Mutating a minibinder against a SWIM-type domain-containing protein

The target was a SWIM-type domain-containing protein from Baetidae.

Target sequence: MSGKNVNKQTHATAACDSSSTQMSPRWILSNISKDVLKEVEAIVDEEGELTENAMRALNSVFGSVLERAIAIVEKPDSVCELQSPFGRKLVQVSGTSKGVYTLYPEENYCPCEAFHYFVLGANASELTCKHVLAAWLARILGEATQRTISEEEMTSLLLTLLVSDDSKSVVPNSFEPTAGDKL

Starting binder sequence: NKKEIARERVKEVMYRLARLIAPILNIPELSLAIELMEKSKRVGREKIIEILEEEKRRKEREREREREREQ

Here is the predicted structure of the unmutated complex.
Amino acid sequence: MSGKNVNKQTHATAACDSSSTQMSPRWILSNISKDVLKEVEAIVDEEGELTENAMRALNSVFGSVLERAIAIVEKPDSVCELQSPFGRKLVQVSGTSKGVYTLYPEENYCPCEAFHYFVLGANASELTCKHVLAAWLARILGEATQRTISEEEMTSLLLTLLVSDDSKSVVPNSFEPTAGDKL
Amino acid sequence: NKKEIARERVKEVMYRLARLIAPILNIPELSLAIELMEKSKRVGREKIIEILEEEKRRKEREREREREREQ
């Protein structure tokens, strides 16, 4: 934490992210999990697979959430990386239900109930949900399905992500080209 | 006050996502609304969507006027 990073604190005086880089207990836990994720990613880059040691490290940090995330990745087409012609990217993850969750790449957020209750809720007990972890796993393992969507669909998904608390909001038919009656 | 803490955490995440997404959508009025939301903390997601829908309707009306002028 050098003095050059202190200059960014002038920026923080105007932002709601003011405590995200401070030495709170939640910040410390986030740094430890971030280090584990970086180490596992490096191992997979070098070895081409999850080693037993990498798996144990992930399990010590994420527990049962890891098991659920692995189950998602193992299902074909459950994790889809979406791209638009202008190079915009999103990720969609299908759980065990019919719900499809749209994620912004490399952000720790999911609109699912588990994220809101166990990660963001007052009694937060988890670092992330199975969908975010599955998206990360599929990416580092090269197991995400790649799909191209239109710029119009990309814009609609980005707007939907911003209003995800209301499931009645319009969700584009990214995977059902003839399902126009679902609007 | 645990419910208030949870609500504030959700707002913080939504603000961060909005800051990341607003430049991608390339809508200057959205970027301004997000900046005002951060200062006042009174502008919510519903208002941001309302601004976007109003901007889309404005652009549609302006394009219709251009076509009528060309006739």

All structures and outcomes here were predicted by a model, and none was measured.

The first mutant changed M to P at position 14, in the binder's first helix, and predicted affinity decreased. Neither version could be placed reliably on the target, so there were no contacts to compare. Proline lacks the backbone NH that a helix relies on and may have distorted this one.

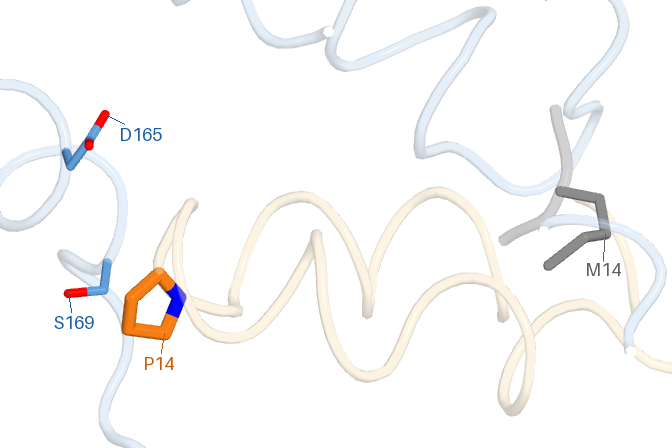
M to P at position 14, with the old binder laid onto the new pose, the old side chain gray, the new one orange, and target D165 and S169 blue. Throughout, dashed lines are the polar contacts of just the one model drawn; the description keeps to bonds found in a majority of the models.

V to L at position 13, also in helix 1, lowered predicted affinity relative to the start. Leucine is a slightly longer hydrophobic side chain, but the binding mode remained uncertain and contacts could not explain the loss.

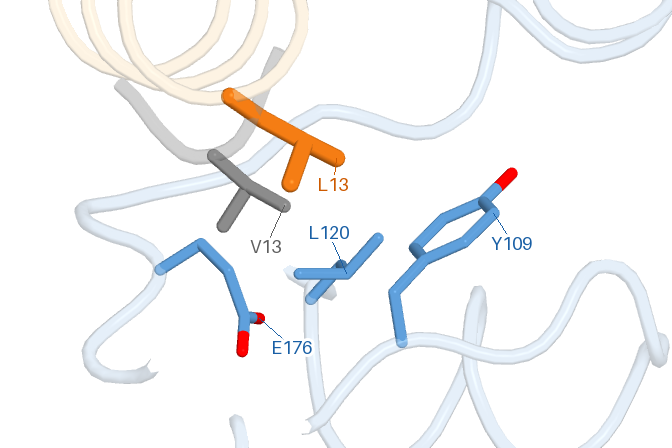
V to L at position 13, with target Y109, L120 and E176.

With L to R at position 17, predicted affinity fell. This put a positive charge in place of a hydrophobic group on helix 1, but neither design had a dependable pose to show why that mattered. The starting design remained the running best.

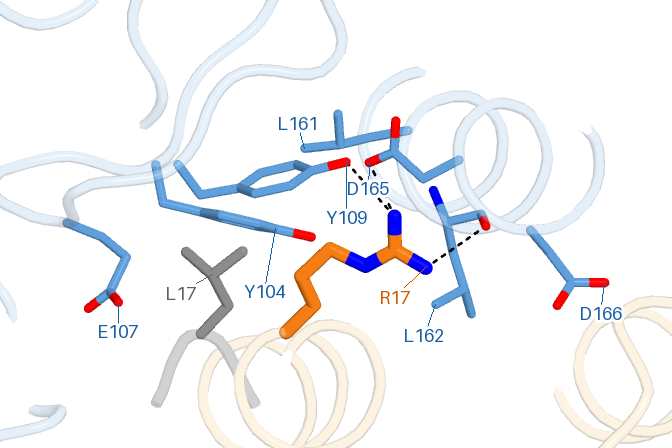
L to R at position 17, with target residues including Y104, E107, Y109 and L162.

K to G at position 41, in helix 3, increased predicted affinity, and this mutant became the running best. The binder now had a defined placement, although G41 itself made no consistent contact with the target. The benefit was presumably indirect, perhaps because glycine's backbone freedom let the helices arrange differently.

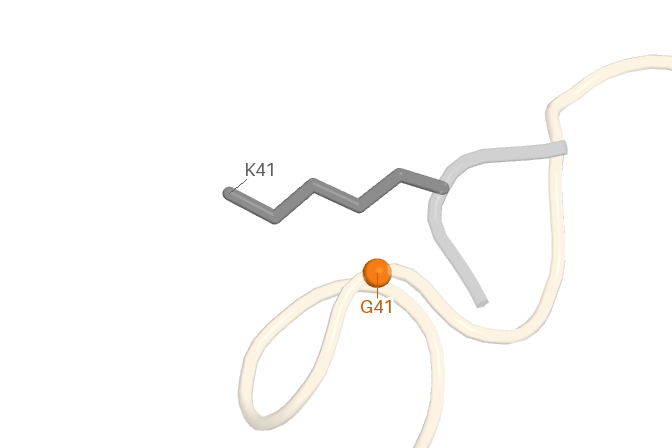
K to G at position 41, with the old binder laid onto the new pose and no target residue close enough to draw.

L to R at position 36 left predicted affinity about the same. Neither side chain engaged the target from this spot in helix 2, which probably explains why such different chemistry was tolerated. The mutation was not kept.

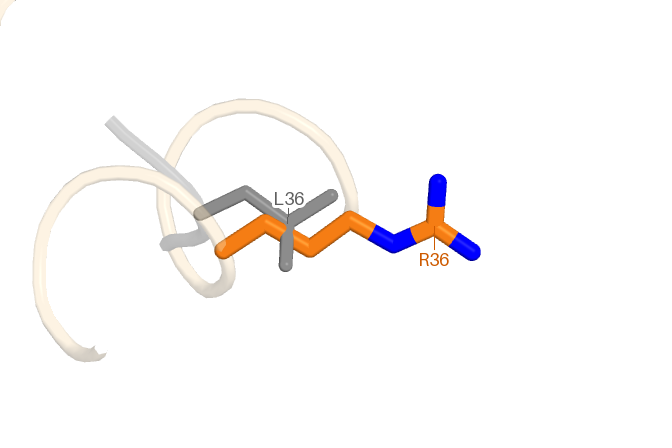
L to R at position 36, with the old binder superimposed on the new pose and no target residue within drawing range.

The next mutant combined A to L at position 6 with K to L at position 56, and predicted affinity dropped sharply. In the running best, A6 in helix 1 sat against target G121, while K56 in helix 3 lay against target V163. The mutant had no reliable pose. Leucine may have been too bulky where alanine approached the target loop, but neither mutation was tested alone.

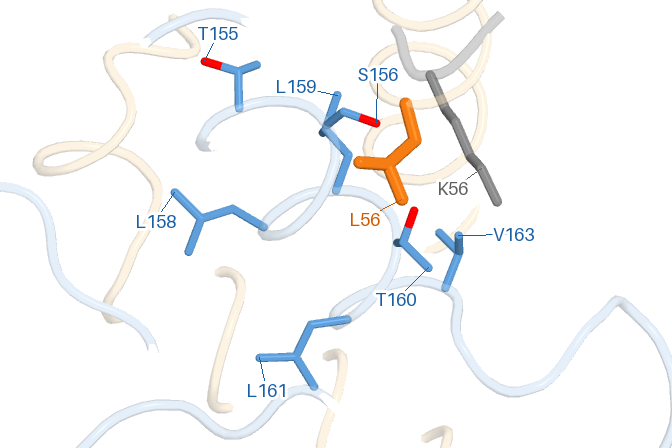
K to L at position 56, with the mutant laid onto the earlier pose and target residues including L159 and V163.

R to K at position 63, in helix 3, made no appreciable difference to predicted affinity. Binder R63 had hydrogen bonded to target S156, whereas lysine kept the charge but found no lasting partner. That bond apparently contributed little, and the running best kept its arginine.

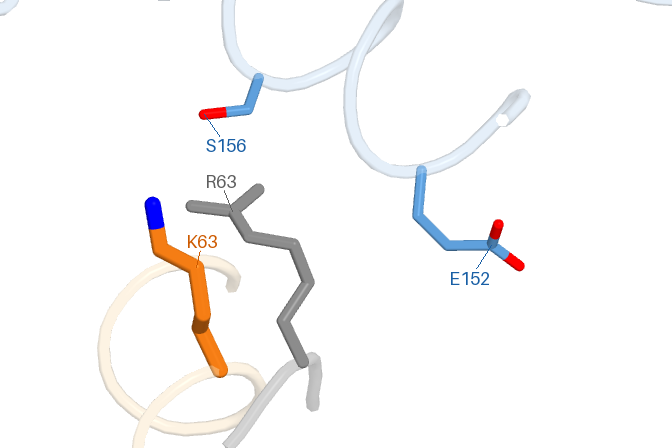
R to K at position 63, with target E152 and S156.

M to W at position 14 produced a large increase in predicted affinity. Binder M14 had rested against target Y109 and L162, while W14 hydrogen bonded to the backbone of L162. Elsewhere, binder I21 gained contact with target L161, binder I24 exchanged target Y104 for L158, and binder L25 lost target T155. Tryptophan carries an NH donor on a large, rigid ring, which plausibly suited a backbone carbonyl in hydrophobic surroundings. The mutation joined G41 in the running best.

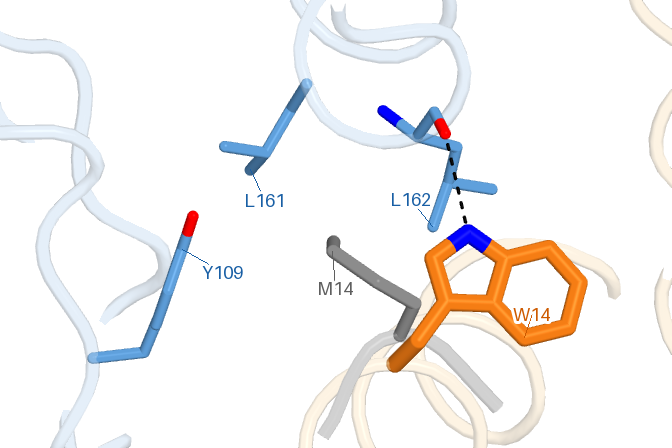
M to W at position 14, with target Y109, L161 and L162.

When W went to N at position 14, predicted affinity decreased steeply. In place of a pose with W14 bonded to the backbone of target L162, there was no trustworthy placement at all. Asparagine can also donate hydrogen bonds, so tryptophan's reach and hydrophobic surface probably mattered along with its NH. W14 stayed.

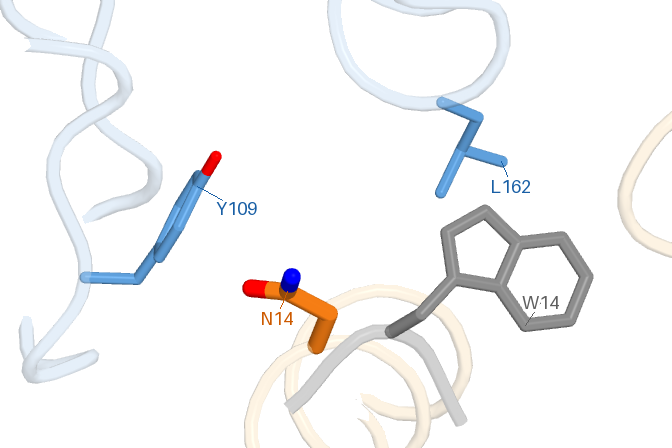
W to N at position 14, with the mutant laid onto the earlier pose beside target Y109 and L162.

Pairing L to Y at position 25 with E to Q at position 55 greatly reduced predicted affinity. Binder L25, in the loop after helix 1, had nestled against target L158 and L159, and binder E55 in helix 3 had also touched L159. The mutant could not be docked with confidence. Tyrosine may have fitted poorly against those helical leucines, although removing the charge at position 55 could also have contributed.

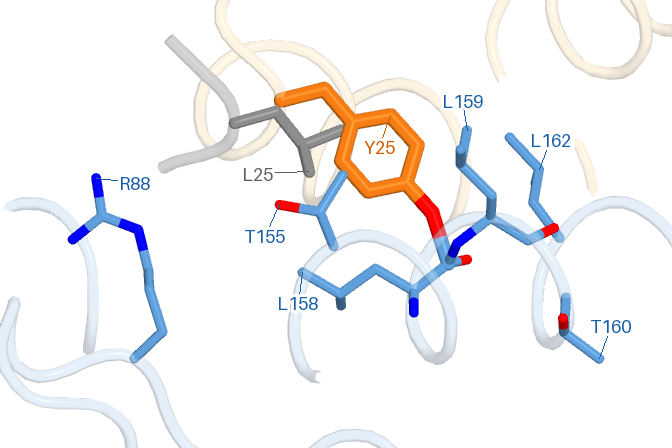
L to Y at position 25, with target residues including T155, L158 and L159.

R to K at position 16 together with L to Y at position 17 caused a large decrease in predicted affinity. On binder helix 1, R16 had formed a salt bridge with target E107, and L17 had packed against target E107 and Y109. Afterwards the pose was uncertain. Lysine keeps the charge but lacks arginine's broad bonding group, and tyrosine adds bulk, so either could have spoiled the fit to this target loop.

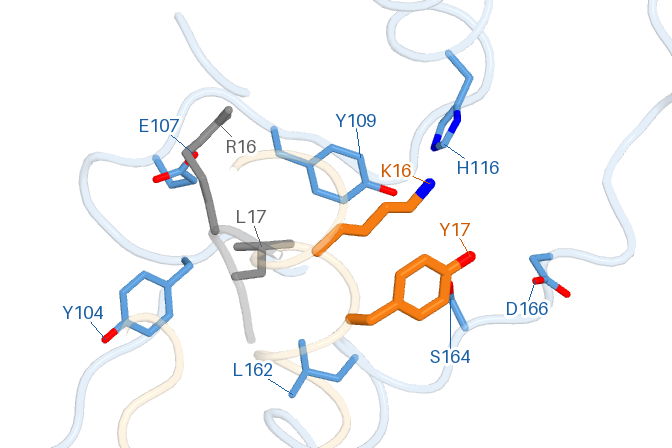
R to K at position 16 and L to Y at position 17, with the mutant laid onto the earlier pose and target residues including Y104, E107 and Y109.

For L to H at position 17 on its own, predicted affinity fell far below that of the running best. Leucine's packing against target E107 and Y109 gave way to an unresolved binding mode. Arginine and tyrosine had also appeared here in poorer mutants, the latter beside a second mutation, suggesting that the site preferred a nonpolar, aliphatic side chain.

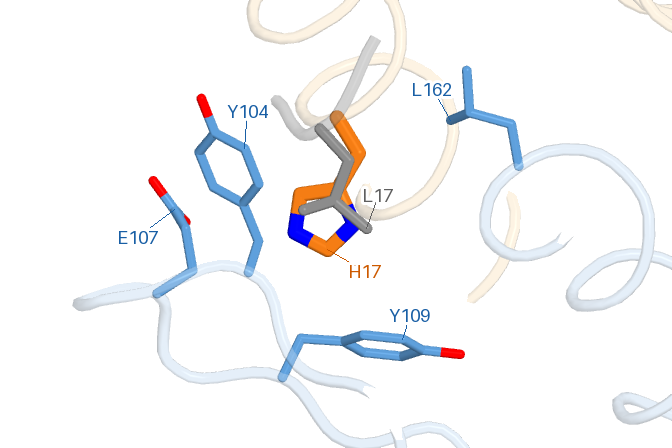
L to H at position 17, with target Y104, E107, Y109 and L162.

A mutant carrying L to E at position 32 and V to L at position 43 raised predicted affinity. These positions, in helices 2 and 3 respectively, had no persistent target contact before or after, so direct contacts did not explain the gain. An effect on the binder's own fold was possible, but neither mutation could be credited separately. Both entered the running best.

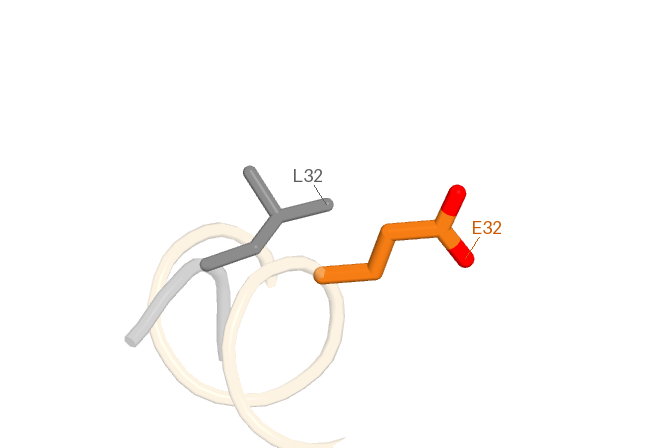
L to E at position 32, with no target residue near enough to show.

After R to Q at position 9 and I to Q at position 24, predicted affinity decreased greatly. Binder R9 in helix 1 had packed against target L120 and hydrogen bonded to the backbone of G121, despite lying near the target's positively charged R26. Q9 only grazed those residues. In the binder's loop, Q24 kept the packing and backbone hydrogen bond with target R88 and added a bond to Y104, but lost isoleucine's contact with L158.

The binder also shifted, its L17 gaining contact with target E107 and its V13 losing target L120. Relieving a charge repulsion and adding a polar bond apparently could not repay the lost contacts, though each mutation's share was unknown.

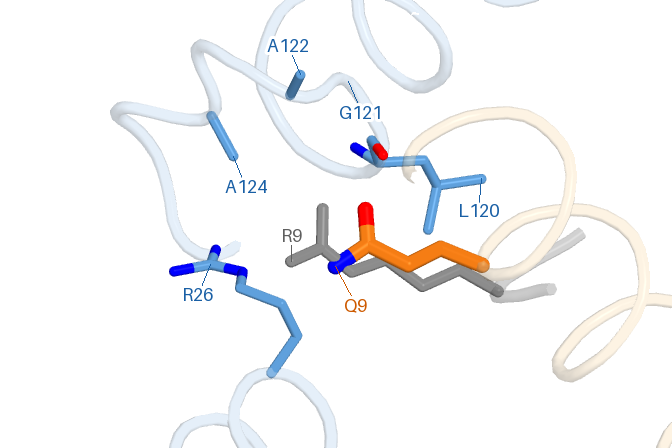
R to Q at position 9, with target R26, L120, G121, A122 and A124.

V to A at position 13 plus W to N at position 14 sent predicted affinity sharply down. Binder V13 had touched target Y109 and L120, but alanine reached only Y109. N14 kept neither the hydrogen bond nor the packing that W14 made with target L162 in the running best. The pose moved: binder K2 bonded to target N123, binder A6 met target A122, and binder I48 replaced L52 against target L162. Asparagine alone had been very costly earlier, so it may have accounted for much of this loss.

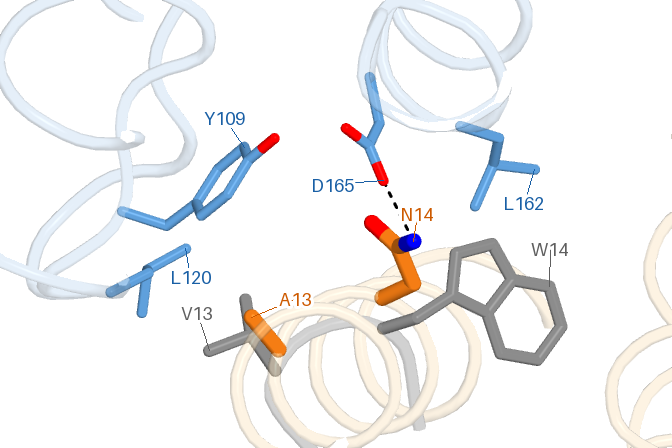
V to A at position 13 and W to N at position 14, with target Y109, L120, L162 and D165.

I to V at position 24 decreased predicted affinity. Valine preserved the packing and backbone hydrogen bond with target R88 but no longer reached target L158, and a new bond from binder K2 to target N123 did not compensate. Glutamine had lost the same L158 contact, which suggested that this loop position needed both length and hydrophobicity.

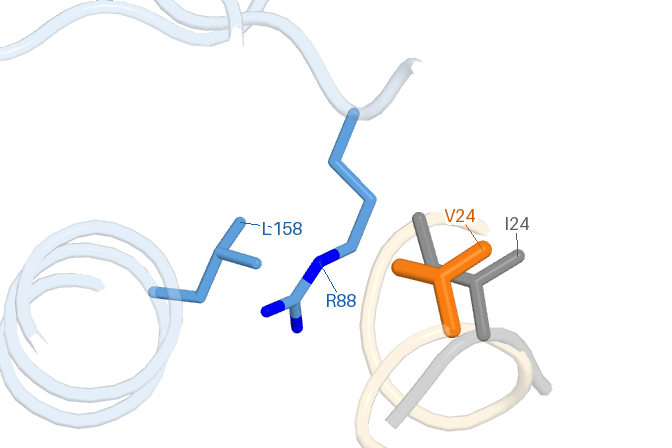
I to V at position 24, with the old binder laid onto the new pose beside target R88 and L158.

The best design overall carried M to W at position 14, L to E at position 32, K to G at position 41 and V to L at position 43. Its predicted affinity was far above that of the start, and its interface was modelled with confidence.

Final binder sequence: NKKEIARERVKEVWYRLARLIAPILNIPELSEAIELMEKSGRLGREKIIEILEEEKRRKEREREREREREQ

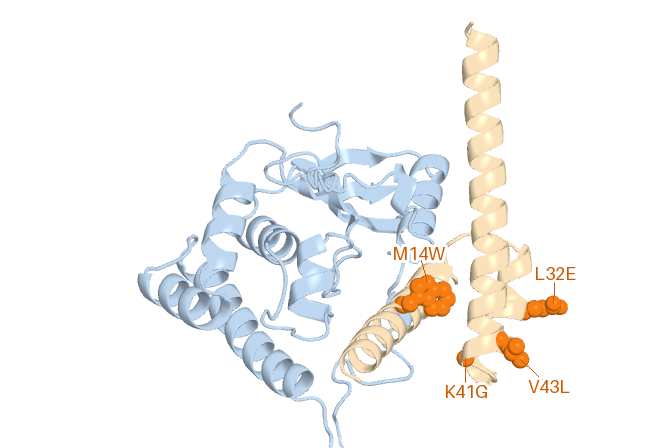
The whole final complex, with the target pale blue, the binder pale orange, and side chains that differ from the start as orange spheres.

The predictions favored a binder that covered the target's loop residues Y104, Y109 and L120 and its leucine-rich helix from L158 to L162 with mostly hydrophobic side chains. Binder helix 1 carried much of this interface. The clearest preferences were tryptophan at position 14, packing against target L162 and bonding to its backbone, and leucine at position 17 against target Y109. Binder V10, V13, L20 and I21 extended that nonpolar face. A small A6 near target G121, a long R9 reaching that same loop, and a positive R16 opposite target E107 also appeared suitable, although each was changed only in a double mutant.

Beyond helix 1, the predictions favored isoleucine at binder position 24, spanning target R88 and L158. Binder L25, L52, K56 and K59 gathered around target L159, though none was tested alone. The changes to avoid, by these predictions, were proline or a short polar residue at position 14, polar or charged replacements at position 17, and side chains at position 24 that fell short of target L158. Glycine at position 41 and the pair E32 and L43 were favored without steady target contact, so positions outside the interface were also worth varying.